The target is a DUF6950 family protein from an unclassified Rhizobium, and the sequence used may represent just one of its domains.

Target sequence: MGGSIVSRAGWPDDWRSRLIRFLESRERAGFEWGSRDCFLMVADAVMAMTDRDPAAELRGRYRTETGAARMLRSAGCADMRDAALILFRAIDVVDATCGTIGLIEQDGRWSLGIFCGSYFYVQSSLGLGILPRSAAALAFEVI

The binder was a nanobody (VHH) of 112 residues, numbered sequentially along the chain and not by an antibody scheme.

Starting design: EVQLVESGGGLVQAGGSLRLSCVASGIEIDSHQFAWYRQPPGNERDWVATITPSIAIYADSVKGRFTVSRDNAKNTLYLQMNSLEPEDTATYYCWDVNDKIWGQGTLVTVSS

The site comprised target strand residues I104 to Q106, V122 to S124 and L128 to P132, loop residues S125 and L126, and helical residues E27, S134 and A135. All structures and binding effects here are computed and would need experiments to confirm them. Each design was built on and compared with the reference, the best design up to that point.

## Design 1: I55→Q and A56→K

In the binder's CDR2, I55 lay against target V122 and S124, and the backbone of A56 hydrogen-bonded to target Q106. Replacing both was predicted to be deleterious. No reliable binding mode emerged, so neither of the longer, polar side chains could be singled out as the cause.

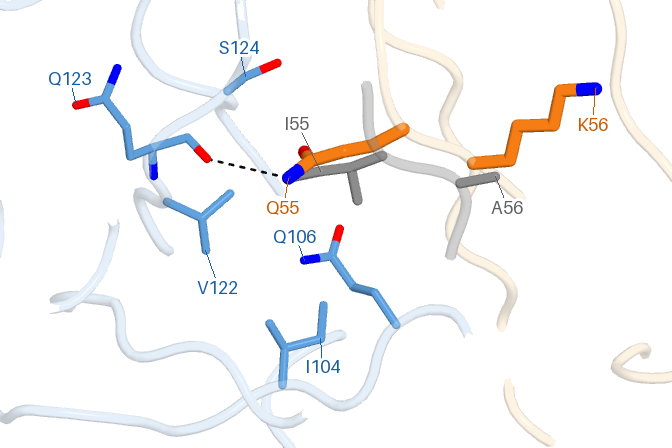
I55→Q and A56→K near target Q106, V122 and S124, with old side chains gray, new ones orange and target residues blue. Here and below, any dashes link polar atoms that lie close in one sampled model; a bond that most other predictions lack is treated as absent in the text.

## Design 2: P53→L and S54→Y

Binder P53 rested on target L126, while S54 hydrogen-bonded to target S124 and the backbone of S125. This pair of substitutions was predicted to be deleterious, and the placement of the nanobody became uncertain. Added bulk may have crowded the target loop, although the two effects could not be separated.

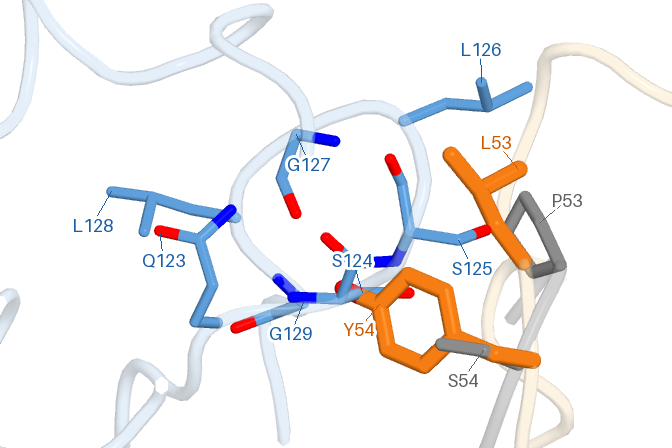
P53→L and S54→Y, laid onto the earlier design's pose, near target S124, S125 and L126.

## Design 3: S54→M

Here only S54, the binder's contact with target S124 and S125, was changed. Methionine was predicted to be deleterious and gave no dependable model of the complex. Its long, nonpolar side chain was probably a poor replacement for a small hydroxyl facing serines.

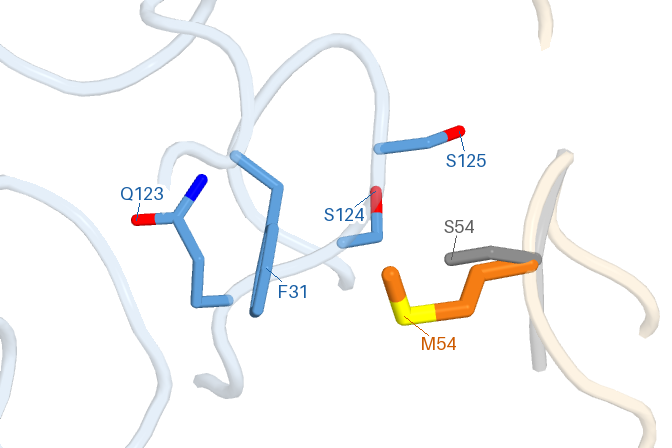
S54→M beside target Q123, S124 and S125.

## Design 4: D30→Q and S54→T

D30 in CDR1 only grazed target L126, and S54 held its hydrogen bonds to the target's serines. The predicted effect was deleterious, with the binding mode unresolved. Threonine retains a hydroxyl, so its extra methyl may have fitted poorly, but the CDR1 substitution could also have been responsible.

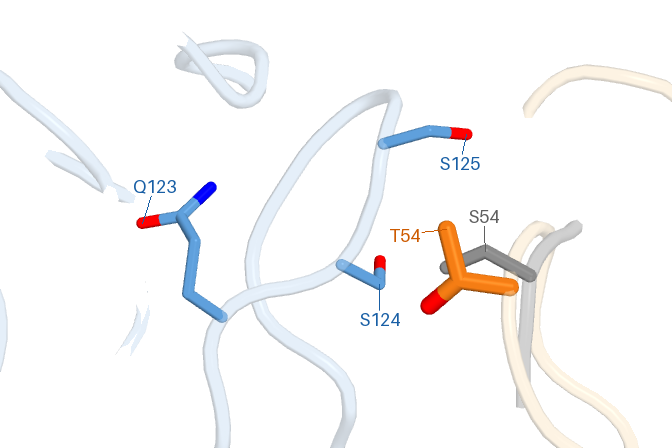
S54→T beside target Q123, S124 and S125.

## Design 5: S31→Y

Binder S31, also in CDR1, made marginal contact with target L126. Tyrosine there was predicted to be deleterious. The complex could not be modelled reliably, and so slight an original contact offered little explanation. The starting design remained the reference.

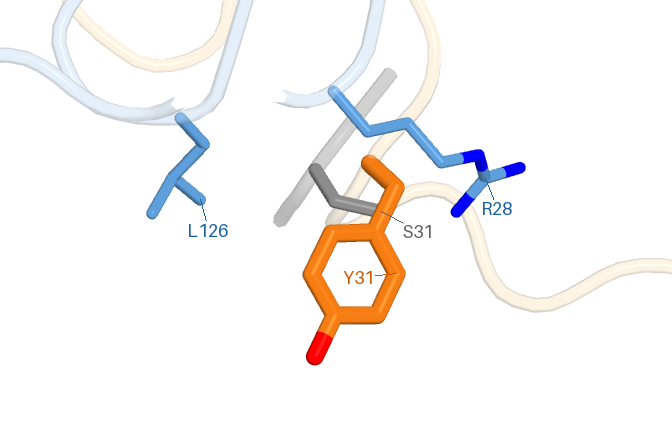
S31→Y near target R28 and L126.

## Design 6: I57→Y

I57 in CDR2 sat against a hydrophobic patch formed by target I104, L131 and A135. The substitution was predicted to be beneficial, and this design became the reference.

Y57 kept I104 and L131 and reached Q106 and V122 in place of A135. Binder K63, in the framework, gained a hydrogen bond to the backbone of target E105, and S54 gained one to target S125, although S54 and I55 sat less snugly against the target's serines. The broad ring probably covered the neighboring strands better than a branched aliphatic side chain could.

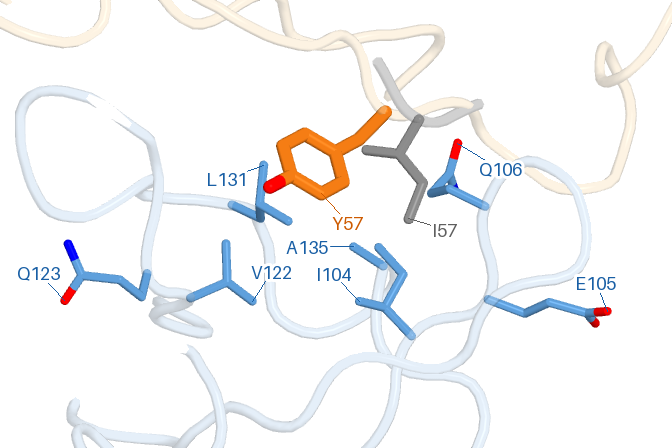
I57→Y among target I104, Q106, V122, L131 and A135.

## Design 7: I55→N

In the new reference, binder I55 merely brushed target S124. Asparagine was predicted to be strongly beneficial and was carried forward alongside Y57.

N55 settled against S124 and hydrogen-bonded to both the backbone and the side chain of target S125. Binder S54 traded its bond to the S125 side chain for one to the L126 backbone and lay closer to both residues. Binder T52 lost its hydrogen bond to target S124, and Y57 its contact with target I104. A short amide seemed to suit this polar loop far better than an underused hydrophobic group.

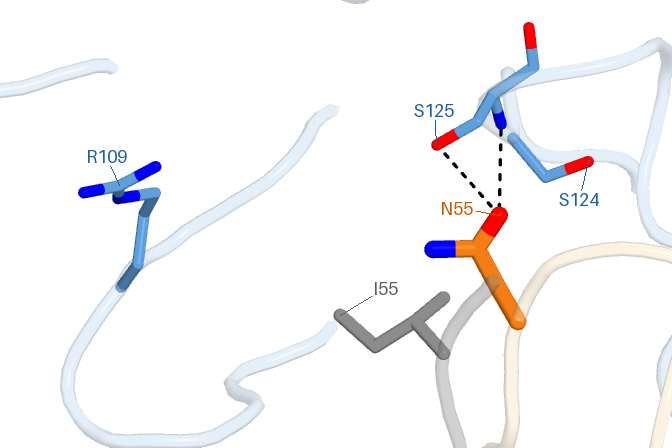
I55→N near target R109, S124 and S125.

## Design 8: S54→D

Binder S54 now lay along target S125 and L126, hydrogen-bonding to the backbone of each. Aspartate was predicted to be deleterious. D54 kept the L126 bond but engaged the S125 side chain instead of its backbone, while binder N55 lost its own bond to that side chain. A carboxylate cannot donate hydrogen bonds as serine does, which may have unsettled the network in this loop arrangement.

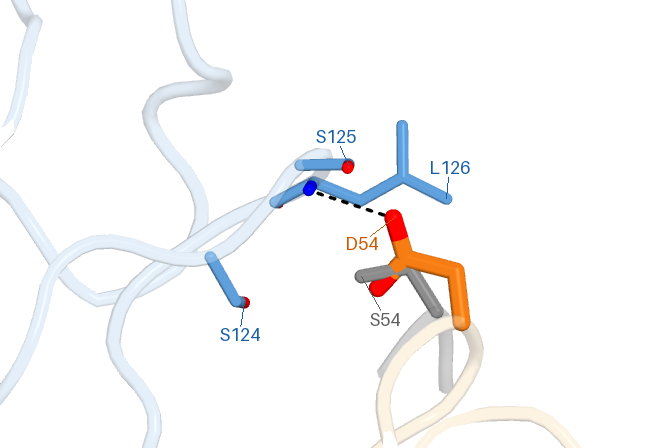
S54→D beside target S124, S125 and L126.

## Design 9: T50→W

T50 in CDR2 rested against target L131. Tryptophan was predicted to be strongly deleterious, leaving no credible binding mode. The large indole most likely could not fit where threonine had met the target strand.

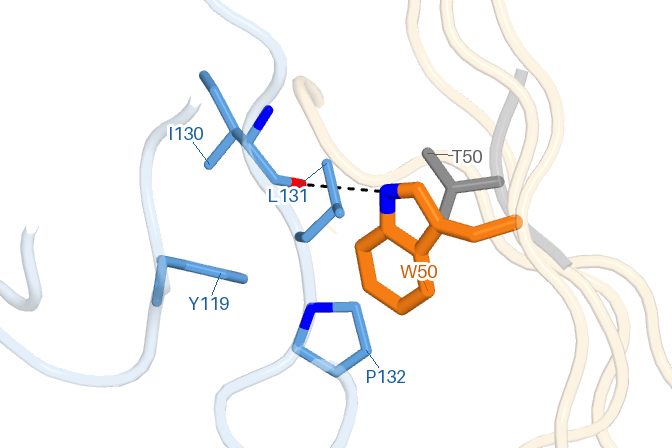
T50→W near target I130, L131 and P132.

## Design 10: T52→V and S54→D

Binder T52 had only faint contact with target S124 and G129, and S54 was bonded to the backbone of target S125 and L126. Together the substitutions were predicted to be deleterious.

V52 lay against S124 and D54 hydrogen-bonded to S125. Binder P53 and Y57 regained target L126 and I104, respectively, but N55 lost its S124 contact and its bonds to S125. Disengaging N55 was a plausible cost. Since aspartate alone had already been unfavorable, valine's share was unclear.

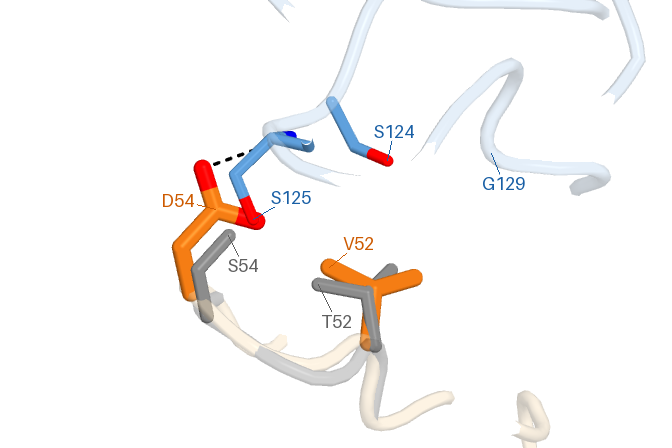
T52→V and S54→D near target S124, S125 and G129, with the old binder laid onto the new pose.

## Design 11: T50→K

This design returned to binder T50 and its contact with target L131. Lysine was predicted to be strongly deleterious, and no trustworthy complex was obtained. Burying a charge against leucine would be costly, but the similar result with tryptophan suggested limited room as the common problem.

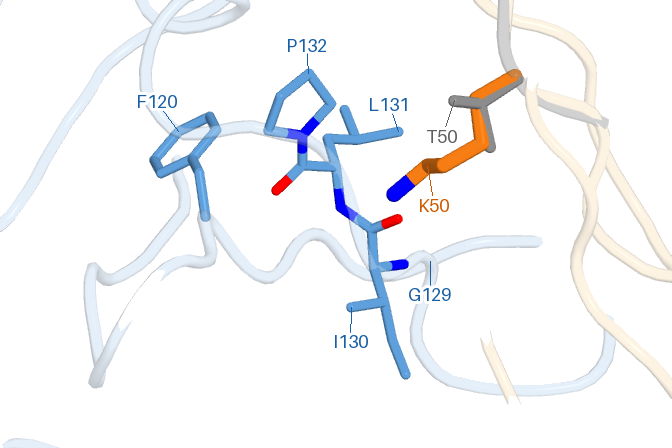
T50→K, laid onto the earlier design's pose, near target G129, I130 and L131.

## Design 12: T52→R

Binder T52 sat just within reach of target S124 and G129. The prediction for arginine was strongly deleterious, with no well-defined placement on the target. Threonine's light contact apparently did not mean there was space for a long, charged side chain.

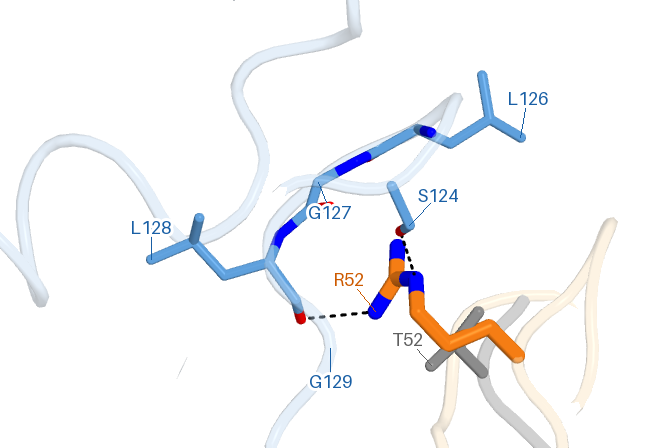
T52→R near target S124, L126 and G129.

## Design 13: P53→G and S54→D

Binder P53 had no persistent target contact in the reference, whereas S54 bonded to the backbone of target S125 and L126. The combination was predicted to be beneficial and became the reference.

G53 skimmed S125 and L126, and D54 lay against S125, hydrogen-bonding to it through its own backbone. Binder T52 recovered its bond to target S124, and Y57 its contact with target I104. Binder N55 lost its bond to the S125 side chain, and Q33 its nonpolar contact with target I130.

Aspartate alone had been deleterious on the same reference, so glycine made the difference, probably by freeing the CDR2 backbone from proline's constraint. Glycine was not tested with S54, leaving open whether aspartate contributed.

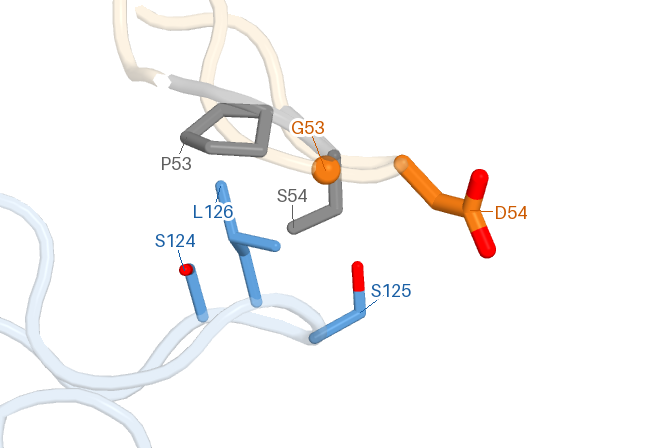
P53→G and S54→D beside target S124, S125 and L126.

## Design 14: Y57→F

Binder Y57 covered target I104, Q106, V122 and L131. Removing its hydroxyl was predicted to be neutral, and the reference kept tyrosine. F57 touched the same residues, suggesting that the ring supplied the benefit at this position.

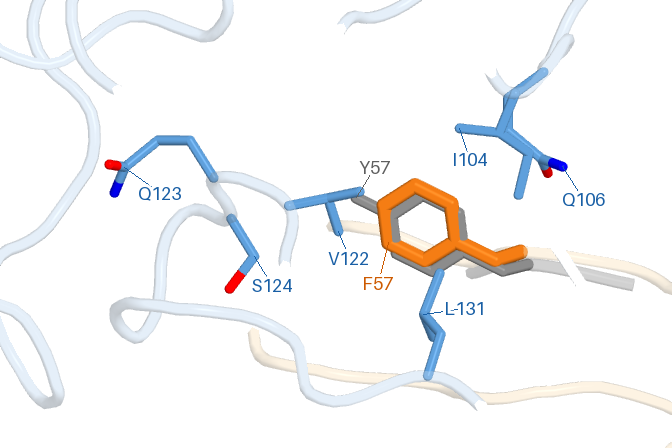
Y57→F among target I104, Q106, V122 and L131.

## Design 15: N55→Y and Y57→I

Binder N55 met target S124 and bonded to the S125 backbone, while Y57 spanned the patch around target V122 and L131. Changing both was predicted to be strongly deleterious.

Y55 still touched S124 but lacked the hydrogen bond, and I57 did not reach V122. Binder D54 loosened against target S125, and K63 lost its bond to target E105. The design gave up both the amide and the ring favored earlier, so each substitution probably contributed.

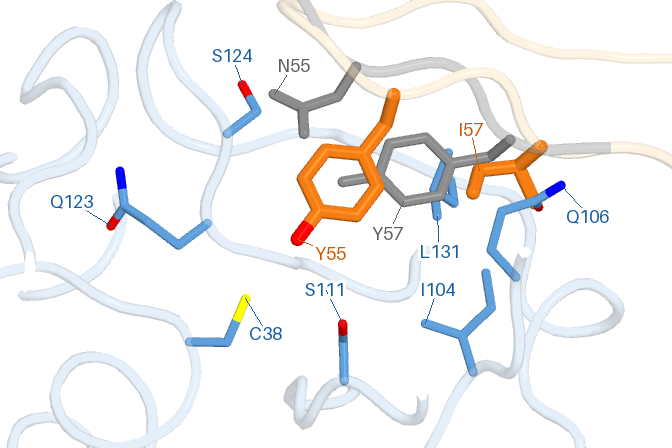
N55→Y and Y57→I near target I104, Q106, S124 and L131.

## Design 16: G53→L and V97→F

Binder G53 lightly touched target S125 and L126, and V97 in CDR3 lay against target I130. These substitutions were predicted to be strongly deleterious and yielded no reliable complex. Leucine may have restricted the CDR2 turn, or phenylalanine may have crowded I130, but neither was tested alone.

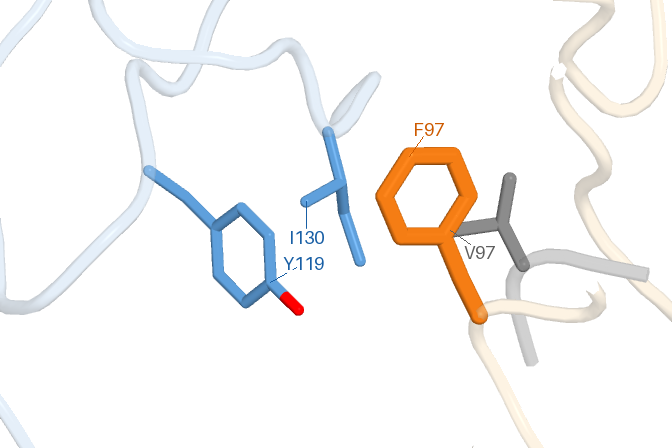
V97→F near target Y119 and I130.

## Design 17: T52→I

Binder T52 rested against target S124 and hydrogen-bonded to it. Isoleucine was predicted to be deleterious, so the reference stood. I52 touched target S124, L126 and G129, and binder Q33 regained contact with target I130, but the hydrogen bond was gone. Wider nonpolar contact apparently did not make up for replacing a small polar group beside serine.

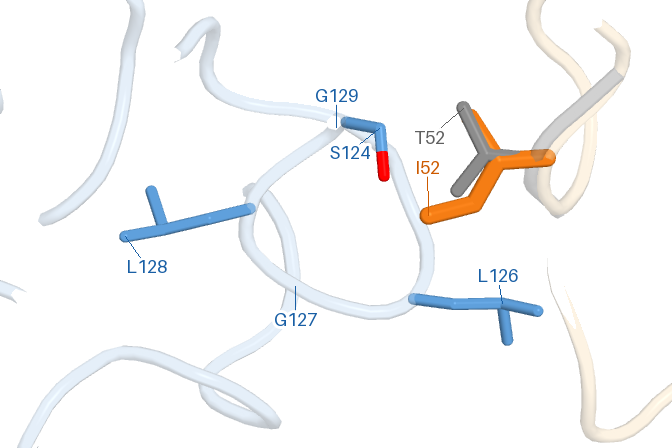
T52→I near target S124, L126 and G129.

## The best design and what the target favors

Design 13 was the best overall, carrying P53→G, S54→D, I55→N and I57→Y. Its predicted binding was far better than that of the starting design, and its interface was modelled with confidence.

Final sequence: EVQLVESGGGLVQAGGSLRLSCVASGIEIDSHQFAWYRQPPGNERDWVATITGDNAYYADSVKGRFTVSRDNAKNTLYLQMNSLEPEDTATYYCWDVNDKIWGQGTLVTVSS

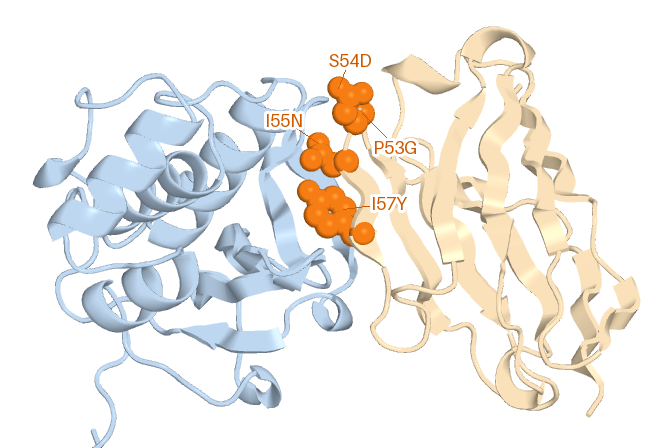
The final complex, with the target pale blue, the binder pale orange and side chains that differ from the start as orange spheres.

The predictions favored a CDR2 matched to two kinds of surface. The patch at target I104, Q106, V122 and L131 preferred an aromatic ring at binder position 57, either tyrosine or phenylalanine. Target S124 and S125 preferred compact polar partners, above all asparagine at binder position 55, with threonine at 52. Aspartate at 54 was favored only together with glycine at 53.

Around these, binder Q33 hydrogen-bonded to the backbone of target L128 and I130, and K63 to that of E105. Binder W47 lay against target P132 and A135, T50 against L131, and V97 against I130. The models supported keeping these contacts, although Q33, W47 and K63 were never varied.

The predictions argued most strongly against tryptophan or lysine at binder position 50 and arginine at 52. Isoleucine at 52, methionine at 54 and tyrosine at 31 were also disfavored, and leucine at 53 appeared only in deleterious pairs. Extra bulk was rewarded only at position 57, while the serine loop called for small side chains able to form hydrogen bonds.